Client: Which surface does my 63-residue minibinder cover? Its target is a pyridoxamine 5'-phosphate oxidase family protein from Thermomonosporaceae.

Target: MHADADASSELEVLDEAVCRVLLRSVPIGRVVFTHQALPRIQPVPFALDGDDVVIRVPAGSTLAAAARDAIVAFEVDDYDAVRRTGWSVVVVGRAHRVTSPEKIAELRDLGLRTWTPGPGPGEGYIRIVPEILSGRRIRGRDLRP

Starting binder: DDDDEEFTDDERFLMLFMRKFFSKYYDDKNPDAIKDLFQEVFKAFPDLSPDKLKRIFDYARSR

Co-folded model of the target and the binder:
């Protein structure tokens, strides 16, 4: 018995192009990474540089330490619990610290165009380069305008 | 197609998404984000006409 087949909503796997639209639409996501052999999930403000996810982190943080060419996941979503609709997107890819001063300056300007301020002393940027981009939506009924 | 106000499921998805974006996440200090979003929308929904997208955008902004 498929419970979702019996509901008024349908689960849809999203193609990559739709995932890219959705990734641009929210300011907060969750980085999923491994620290001391345990999974960690950290909500973070982020921006996009092209298709790359960019996150500001304190130097010496566990996320900065984990982002030394490690595979991580990054997740964004937006759900409406009342209408039981929404979507999620997951990016899987390698995380790198950004070290080029020129690139840091570019990313600081990109941060000013989001709600996330640029780095202060002892902070930097981590870049997640997407290797797998996947997503799902739950369709519900919309009211006609 | 006729010129009624009915939207497809994908268009309703876009409308709800854009409404939340404009009401909660839009930063009017970053107009390039809107332009980049629309470029990605056209890639993701190639059958969507520019006129229809403008109507969806206007509905989202009017809320």
């Amino acid at each position: 018995m498929h419970a979702d087949a019996d509901a008024s909503s349908e689960l849809e796997v999203l193609d990559e192009a739709v995932c890219r639209v959705l990734l641009r639409s929210v300011p907060i996501g969750r980085v999923v990474f491994t620290h001391q052999a345990l999974p960690r999930i950290q909500p973070v403000p982020f921006a996009l540089d092209g298709d790359d996810v960019v996150i500001r982190v304190p130097a010496g943080s566990t996320l900065a330490a984990a982002a030394r060419d490690a595979i991580v996941a990054f997740e964004v979503d937006d759900y409406d619990a009342v209408r039981r609709t929404g979507w999620s997107v997951v990016v899987v890819g390698r995380a790198h610290r950004v070290t080029s001063p020129e690139k840091i300056a570019e990313l600081r300007d990109l941060g000013l165009r989001t709600w996330t301020p640029g780095p202060g002393p002892g902070e930097g940027y981590i870049r997640i380069v997407p290797e797998i981009l996947s997503g799902r939506r739950i369709r519900g009924r919309d009211l006609r305008p | 197609d006729d010129d009624d106000e009915e939207f497809t499921d994908d268009e309703r998805f876009l409308m709800l998404f854009m409404r939340k974006f404009f009401s909660k996440y839009y930063d009017d200090k970053n107009p390039d984000a809107i332009k980049d979003l629309f470029q990605e929308v056209f890639k993701a929904f190639p059958d969507l006409s520019p006129d229809k997208l403008k109507r969806i955008f206007d509905y989202a902004r009017s809320r």

Consultant: It covers a target helix running through Ala17, Val18, Val21, Leu22, Arg24 and Ser25, the following loop at Val26 and Pro27, and the strand residues Asp78, Trp87 and Arg137. The binder's first two helices make the contacts. All structures and outcomes here are computed, with nothing measured at the bench. Each candidate is built on and compared with the baseline, the best design so far.

Client: After Arg12Lys, is the binder predicted to attach better?

Consultant: No, it is expected to attach about as before. Binder Arg12, in the first helix, only grazes target Arg144, and lysine keeps the charge without finding a lasting partner. The baseline stays.

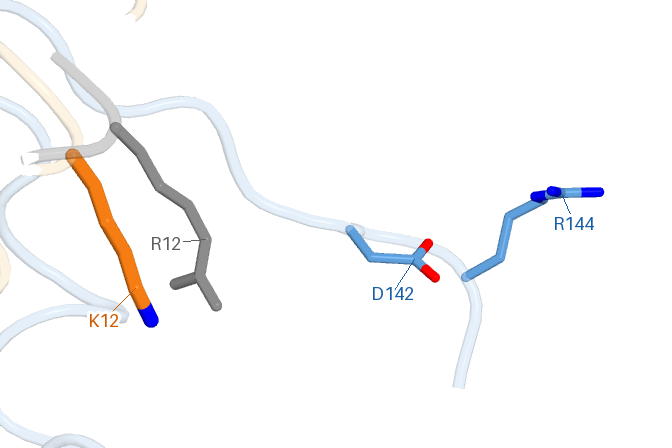
Arg12Lys near target Asp142 and Arg144, with the old side chain gray, the new one orange and target residues blue. The close-ups each come from a single predicted structure, whose polar contacts are dashed; the description keeps to bonds found in a majority of the models.

Client: Would Lys20Glu hurt how the binder is predicted to stick?

Consultant: Yes, it's predicted to hurt. Binder Lys20, in the first helix, lies against target Asp78 and forms a salt bridge with it. The candidate has no reliable placement on the target, plausibly because glutamate turns that attraction into repulsion.

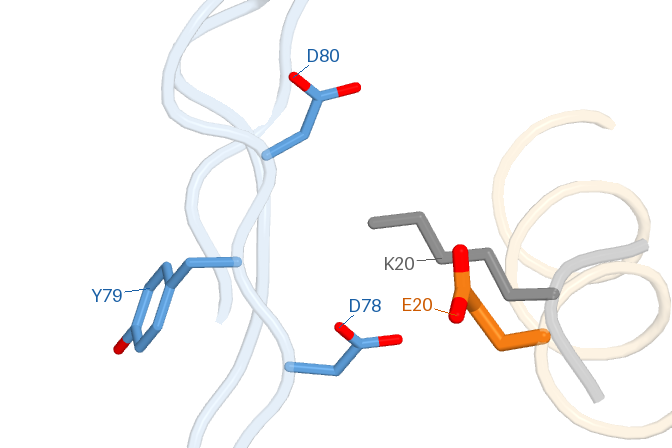
Lys20Glu overlaid on the earlier pose, beside target Asp78, Tyr79 and Asp80.

Client: Is Lys43Glu expected to enhance or reduce affinity?

Consultant: It is expected to reduce it. Binder Lys43, in the second helix, only brushes target Ala17, yet with glutamate the binder's position becomes uncertain. So faint a contact doesn't explain the loss.

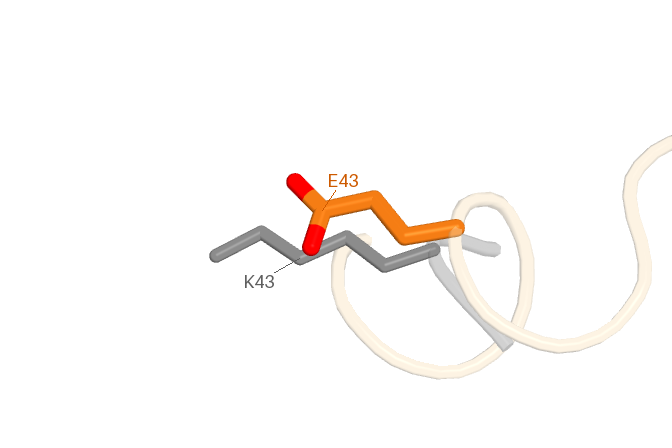
Lys43Glu, with no target residue near enough to draw.

Client: Will Phe17Tyr + Glu40Asp let the modelled binder engage more strongly?

Consultant: No, less strongly, by prediction. Binder Phe17, in the first helix, rests on target Val21, Leu22 and Ser25, while binder Glu40, in the second, meets target Val21 and Arg24. No dependable complex emerges. Burying a hydroxyl or shortening the acid could be costly, but neither change is isolated.

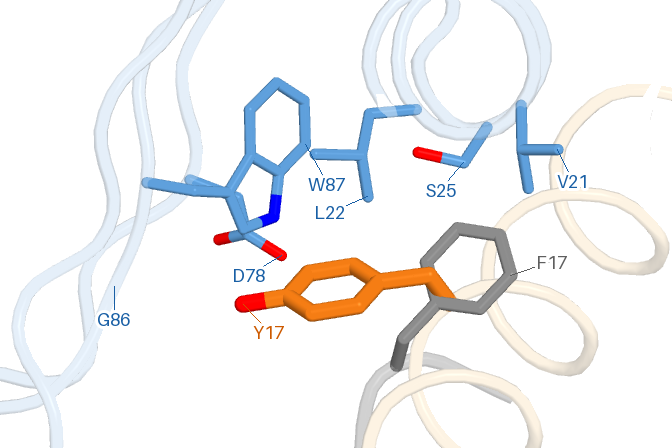
Phe17Tyr among target Val21, Leu22, Ser25 and Trp87.

Client: Would Phe21Lys + Glu40Leu disrupt predicted binding?

Consultant: Yes, predicted binding is disrupted, and the docking is unresolved. Lysine puts a charge where the binder's first-helix Phe21 leans on target Ser25, and leucine removes an acid beside target Arg24. Either might be responsible.

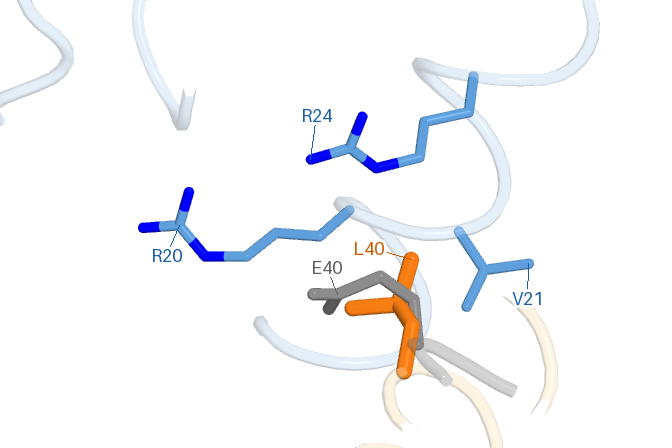
Glu40Leu beside target Arg20, Val21 and Arg24.

Client: After Glu40Ser, is the binder expected to attach better?

Consultant: No, about as before in the prediction. Serine keeps the contact with target Val21 and hydrogen-bonds to target Arg24, where glutamate lay against it. A small polar group can apparently stand in for the acid. The starting design remains the baseline.

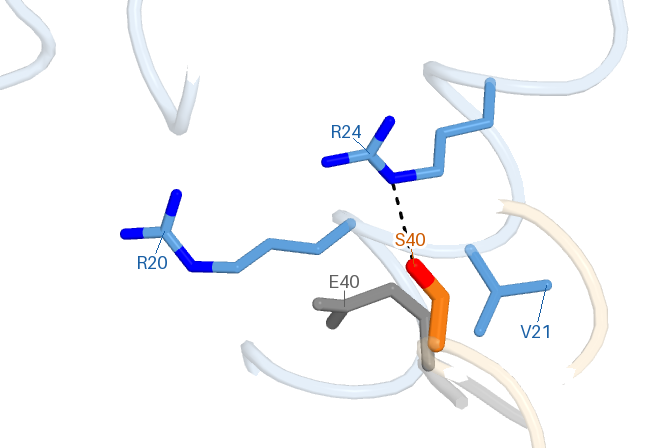
Glu40Ser with target Arg20, Val21 and Arg24.

Client: Would Phe21Leu + Asn30Glu hurt the computed binding?

Consultant: Yes, it's predicted to hurt, leaving no settled arrangement. Leucine is hydrophobic but lacks the flat ring that covers target Ser25, while binder Asn30 sits in a loop without a regular target partner. Losing the ring is a plausible cause, though the added charge could matter too.

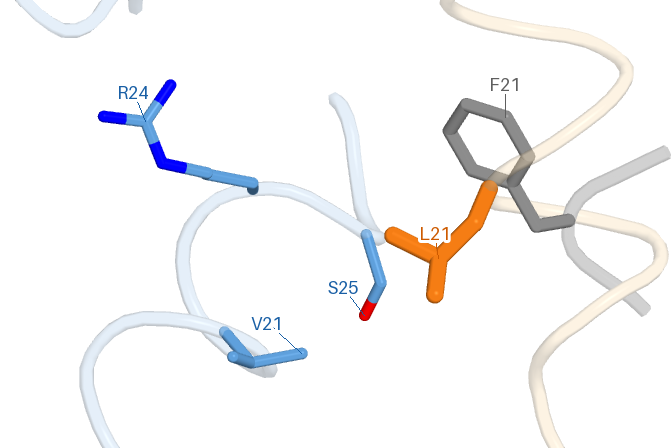
Phe21Leu near target Val21, Arg24 and Ser25.

Client: Is Glu5Asp + Leu37Gln expected to be affinity-enhancing or affinity-reducing?

Consultant: Expected to be reducing. Binder Glu5, in a loop, has no lasting target contact, and binder Leu37, in the second helix, just skims target Val21 and Arg24. The candidate cannot be placed with confidence. Polar glutamine might unsettle hydrophobic packing, but the pair leaves that open.

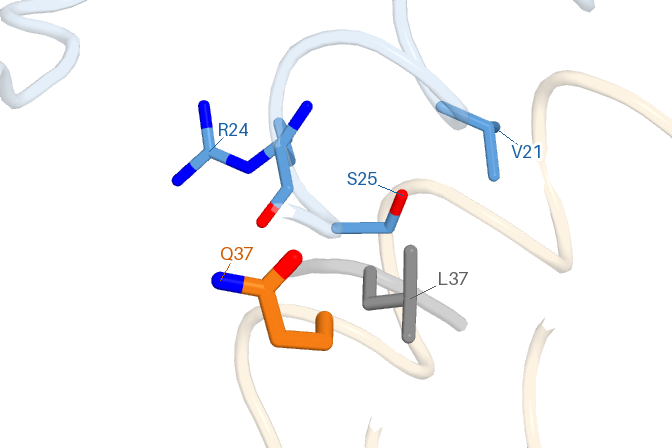
Leu37Gln beside target Val21, Arg24 and Ser25.

Client: Will Asp28Ile let the binder engage more strongly in the prediction?

Consultant: Yes, it is predicted to engage far more strongly. Binder Asp28, at the end of the first helix, has no consistent partner, whereas isoleucine settles against target Pro27. Neighbouring binder Lys29 also gains contact with target Ser25 and hydrogen bonds to the backbone of target Arg24 and Val26. A hydrophobic side chain probably suits the proline ring and helps seat this end of the helix. This candidate becomes the baseline.

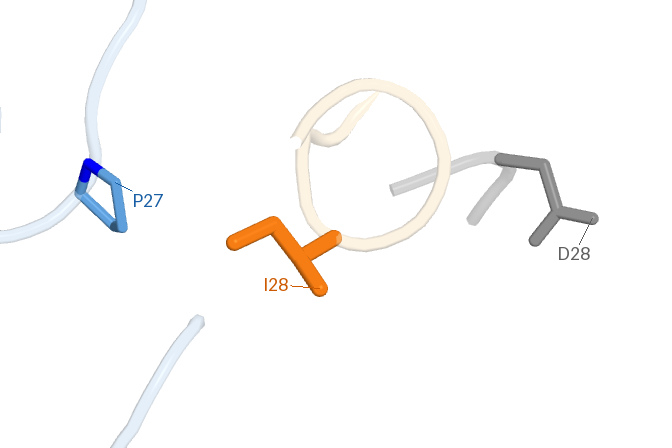
Asp28Ile by target Pro27, with the old binder overlaid on the new pose.

Client: Would Glu40Met be expected to disrupt binding?

Consultant: Yes, predicted binding is severely disrupted. Binder Glu40 lies along target Val21 and Arg24, and with methionine no clear binding mode remains. Methionine offers length but little polarity, which suggests that the arginine prefers a polar partner.

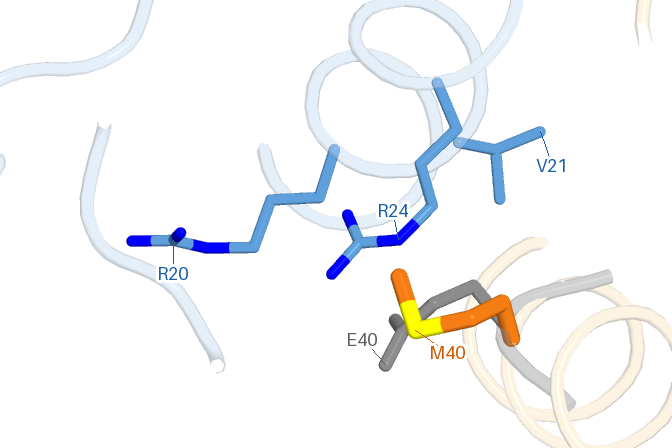
Glu40Met near target Arg20, Val21 and Arg24.

Client: After Phe13Leu, does the modelled binder attach better?

Consultant: No, it is predicted to attach far less well. Binder Phe13, in the first helix, nestles against target Leu22, Trp87 and Arg137. With leucine the docking is uncertain. The smaller side chain probably cannot fill that space or offer a flat face to the tryptophan and arginine.

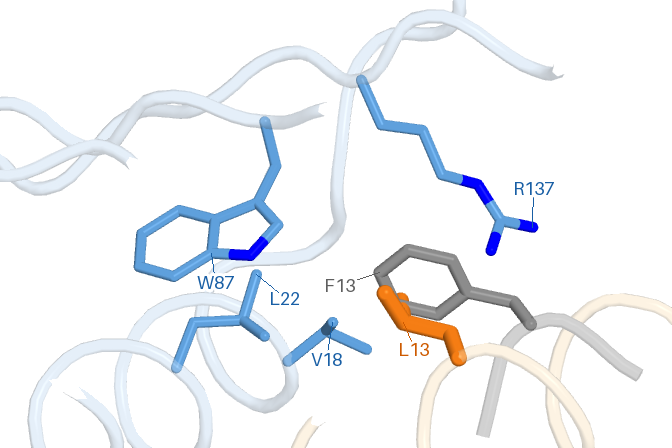
Phe13Leu among target Val18, Leu22, Trp87 and Arg137.

Client: Would Asp27Glu hurt how the binder is expected to stick?

Consultant: No, it's actually predicted to help. Neither acid at this first-helix position keeps contact with the target, although binder Phe45, in a loop, now meets target Val18. Glutamate generally favors helices more than aspartate does, so the benefit may be indirect. The baseline now carries Asp27Glu + Asp28Ile.

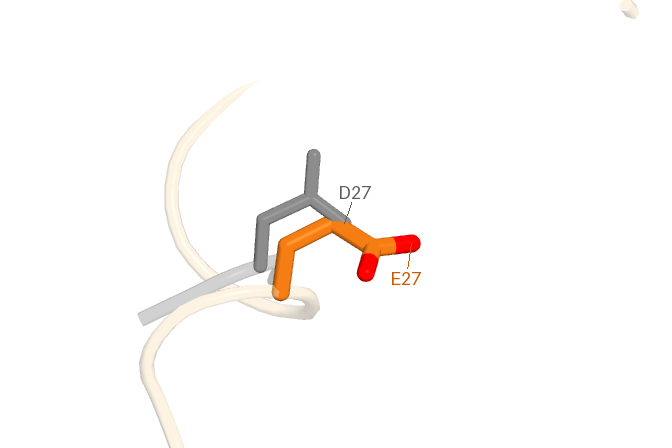
Asp27Glu, with no target residue close enough to show.

Client: Is Glu40Lys expected to raise or lower affinity?

Consultant: It is expected to lower it sharply. In this baseline, binder Glu40 touches target Arg20, Val21 and Arg24. Lysine brings a positive charge toward both arginines, and repulsion may be why no trustworthy placement appears.

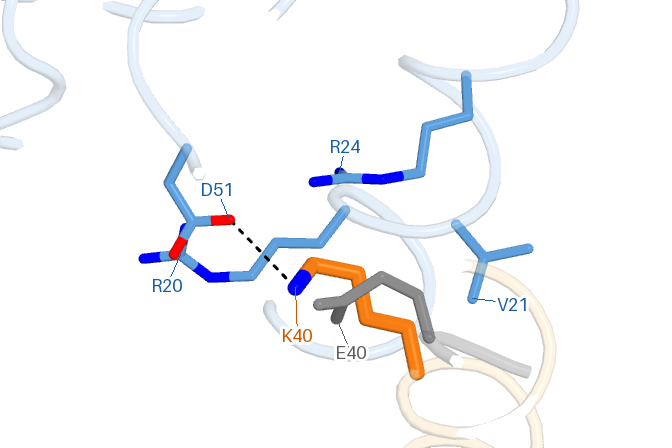
Glu40Lys with target Arg20, Val21, Arg24 and Asp51.

Client: Will Leu37Tyr + Glu40Phe strengthen the predicted engagement?

Consultant: No, the binder is predicted to engage less strongly. Binder Leu37 rests on target Arg24 and Ser25; tyrosine keeps both, reaches target Val21 and hydrogen-bonds to that serine. Binder Phe40 retains target Arg20 and Arg24 but loses Val21. The whole binder shifts, so its Phe13 reaches target Leu14 while its Tyr25 loses target Val26, Pro27 and a hydrogen bond to Asp78. Those losses seem to outweigh the gains, though neither change can be blamed alone.

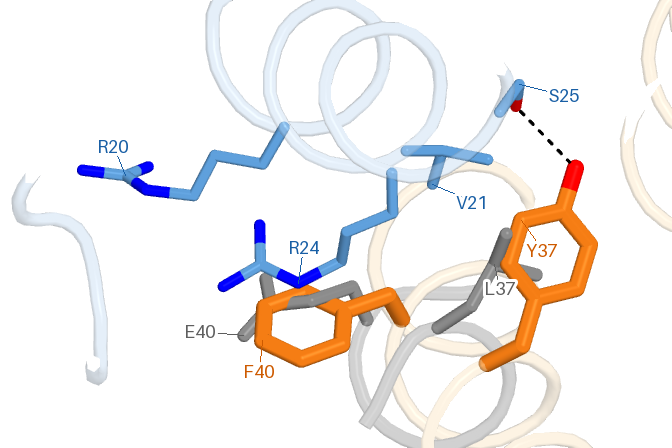
Leu37Tyr + Glu40Phe beside target Arg20, Val21, Arg24 and Ser25.

Client: Would Phe45Leu disrupt the modelled binding?

Consultant: Yes, modelled binding is badly disrupted. Binder Phe45 reaches from its loop to target Val18, and with leucine the complex is poorly defined. The ring may both cover that valine and support the binder's own fold.

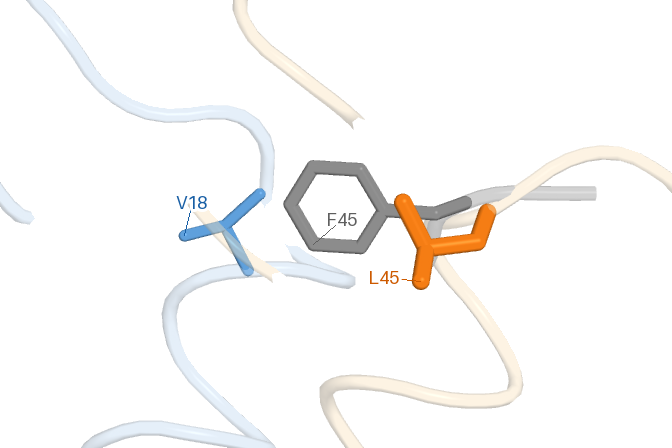
Phe45Leu overlaid on the earlier pose, near target Val18.

Client: After Tyr25Glu + Ala44Gln, is attachment predicted to improve?

Consultant: No, it is predicted to be far worse, with no convincing placement. Binder Tyr25, in the first helix, covers target Val26 and Pro27 and hydrogen-bonds to target Asp78. Binder Ala44, in the second, fits against target Ala17 and Val18. Glutamate could repel the aspartate and glutamine could crowd the target helix, but their effects can't be separated.

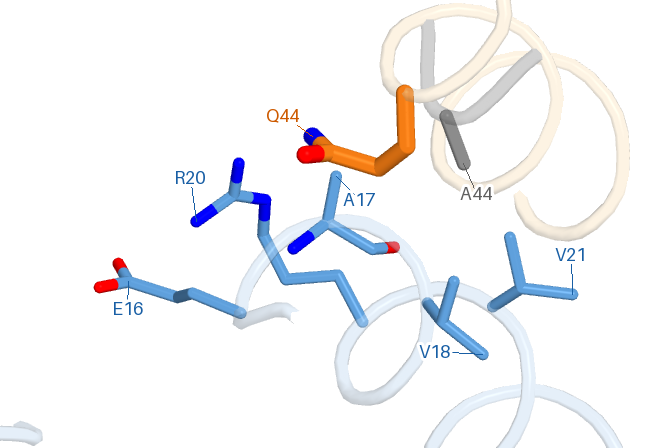
Ala44Gln overlaid on the earlier pose, by target Ala17, Val18 and Val21.

Client: Would Glu40Met hurt predicted binding on the present baseline?

Consultant: Yes, it's again predicted to hurt greatly. Glutamate's contacts with target Arg20, Val21 and Arg24 give way to uncertain docking. Even with Asp27Glu present, a nonpolar side chain seems a poor match for those arginines.

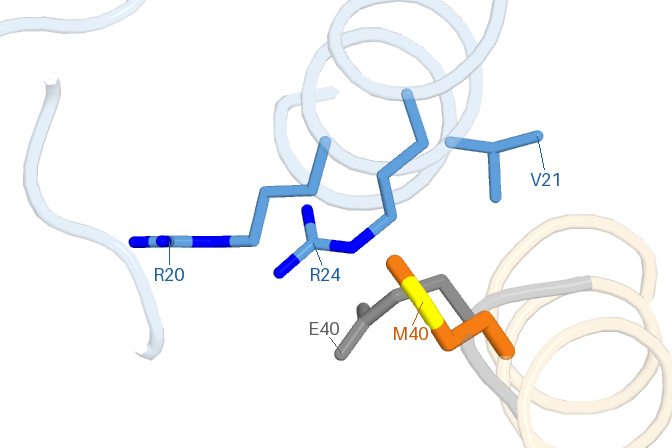
Glu40Met alongside target Arg20, Val21 and Arg24.

Client: Is Lys20Arg + Leu53Ile expected to enhance or reduce affinity?

Consultant: It is expected to enhance it. Where binder Lys20 pairs with target Asp78 alone, arginine lies against target Asp78 and Asp80 and forms salt bridges with both. Binder position 53, in the third helix, has no lasting target contact before or after. Elsewhere, binder Lys24 gains a salt bridge to target Asp78 and binder Phe13 reaches target Val18, while binder Phe45 leaves that valine and binder Asp10 loses its bridge to target Arg137. Arginine's broad charged group plausibly suits the acidic patch, but neither change is tested alone. Both enter the baseline.

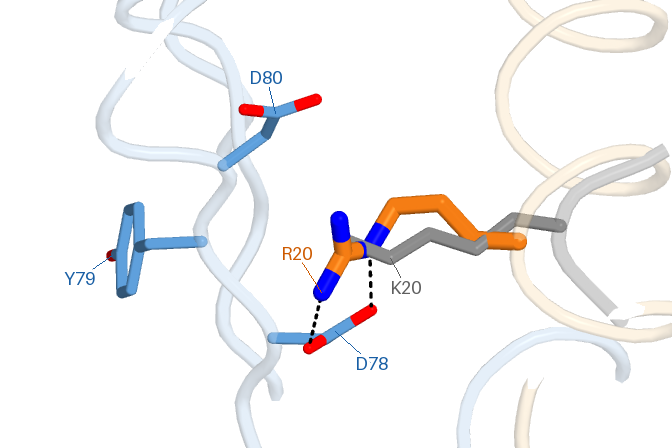
Lys20Arg beside target Asp78, Tyr79 and Asp80.

Client: Which design comes out best overall?

Consultant: The one carrying Lys20Arg + Asp27Glu + Asp28Ile + Leu53Ile. It is predicted to bind far better than the start, and its interface is modelled with confidence.

Final binder: DDDDEEFTDDERFLMLFMRRFFSKYYEIKNPDAIKDLFQEVFKAFPDLSPDKIKRIFDYARSR

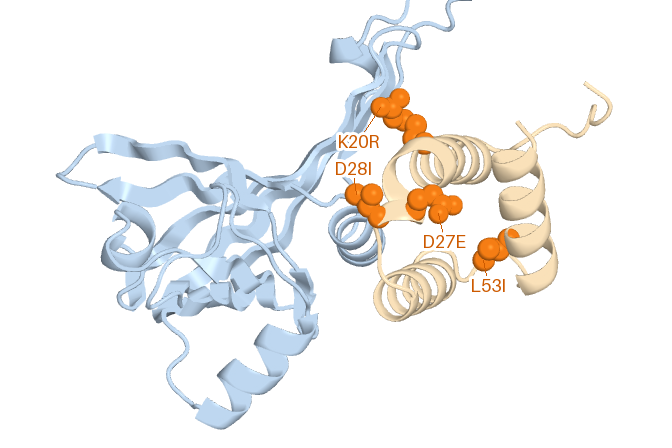
The whole final complex, with the target pale blue, the binder pale orange and side chains that differ from the start as orange spheres.

Client: So what does this target want from a binder?

Consultant: The predictions favor a hydrophobic centre over target Val18, Leu22, Val21 and Ser25, supplied by binder Phe13, Phe17, Phe21, Leu37, Val41 and a small Ala44. Single changes support aromatic rings at binder positions 13 and 45, although the latter's target contact comes and goes. Evidence for the others rests on paired changes or contacts alone. At target Pro27, they favor a hydrophobic side chain such as binder Ile28, alongside binder Tyr25, with glutamate preferred to aspartate at binder position 27.

Around that centre, they favor a positive residue at binder position 20, facing target Asp78 and Asp80, and a hydrogen-bond acceptor such as glutamate or serine at binder position 40, facing target Arg24. They argue against an acid at binder positions 20 or 43, methionine or lysine at 40, leucine at 13 or 45, and bulky rings at 37 and 40 together.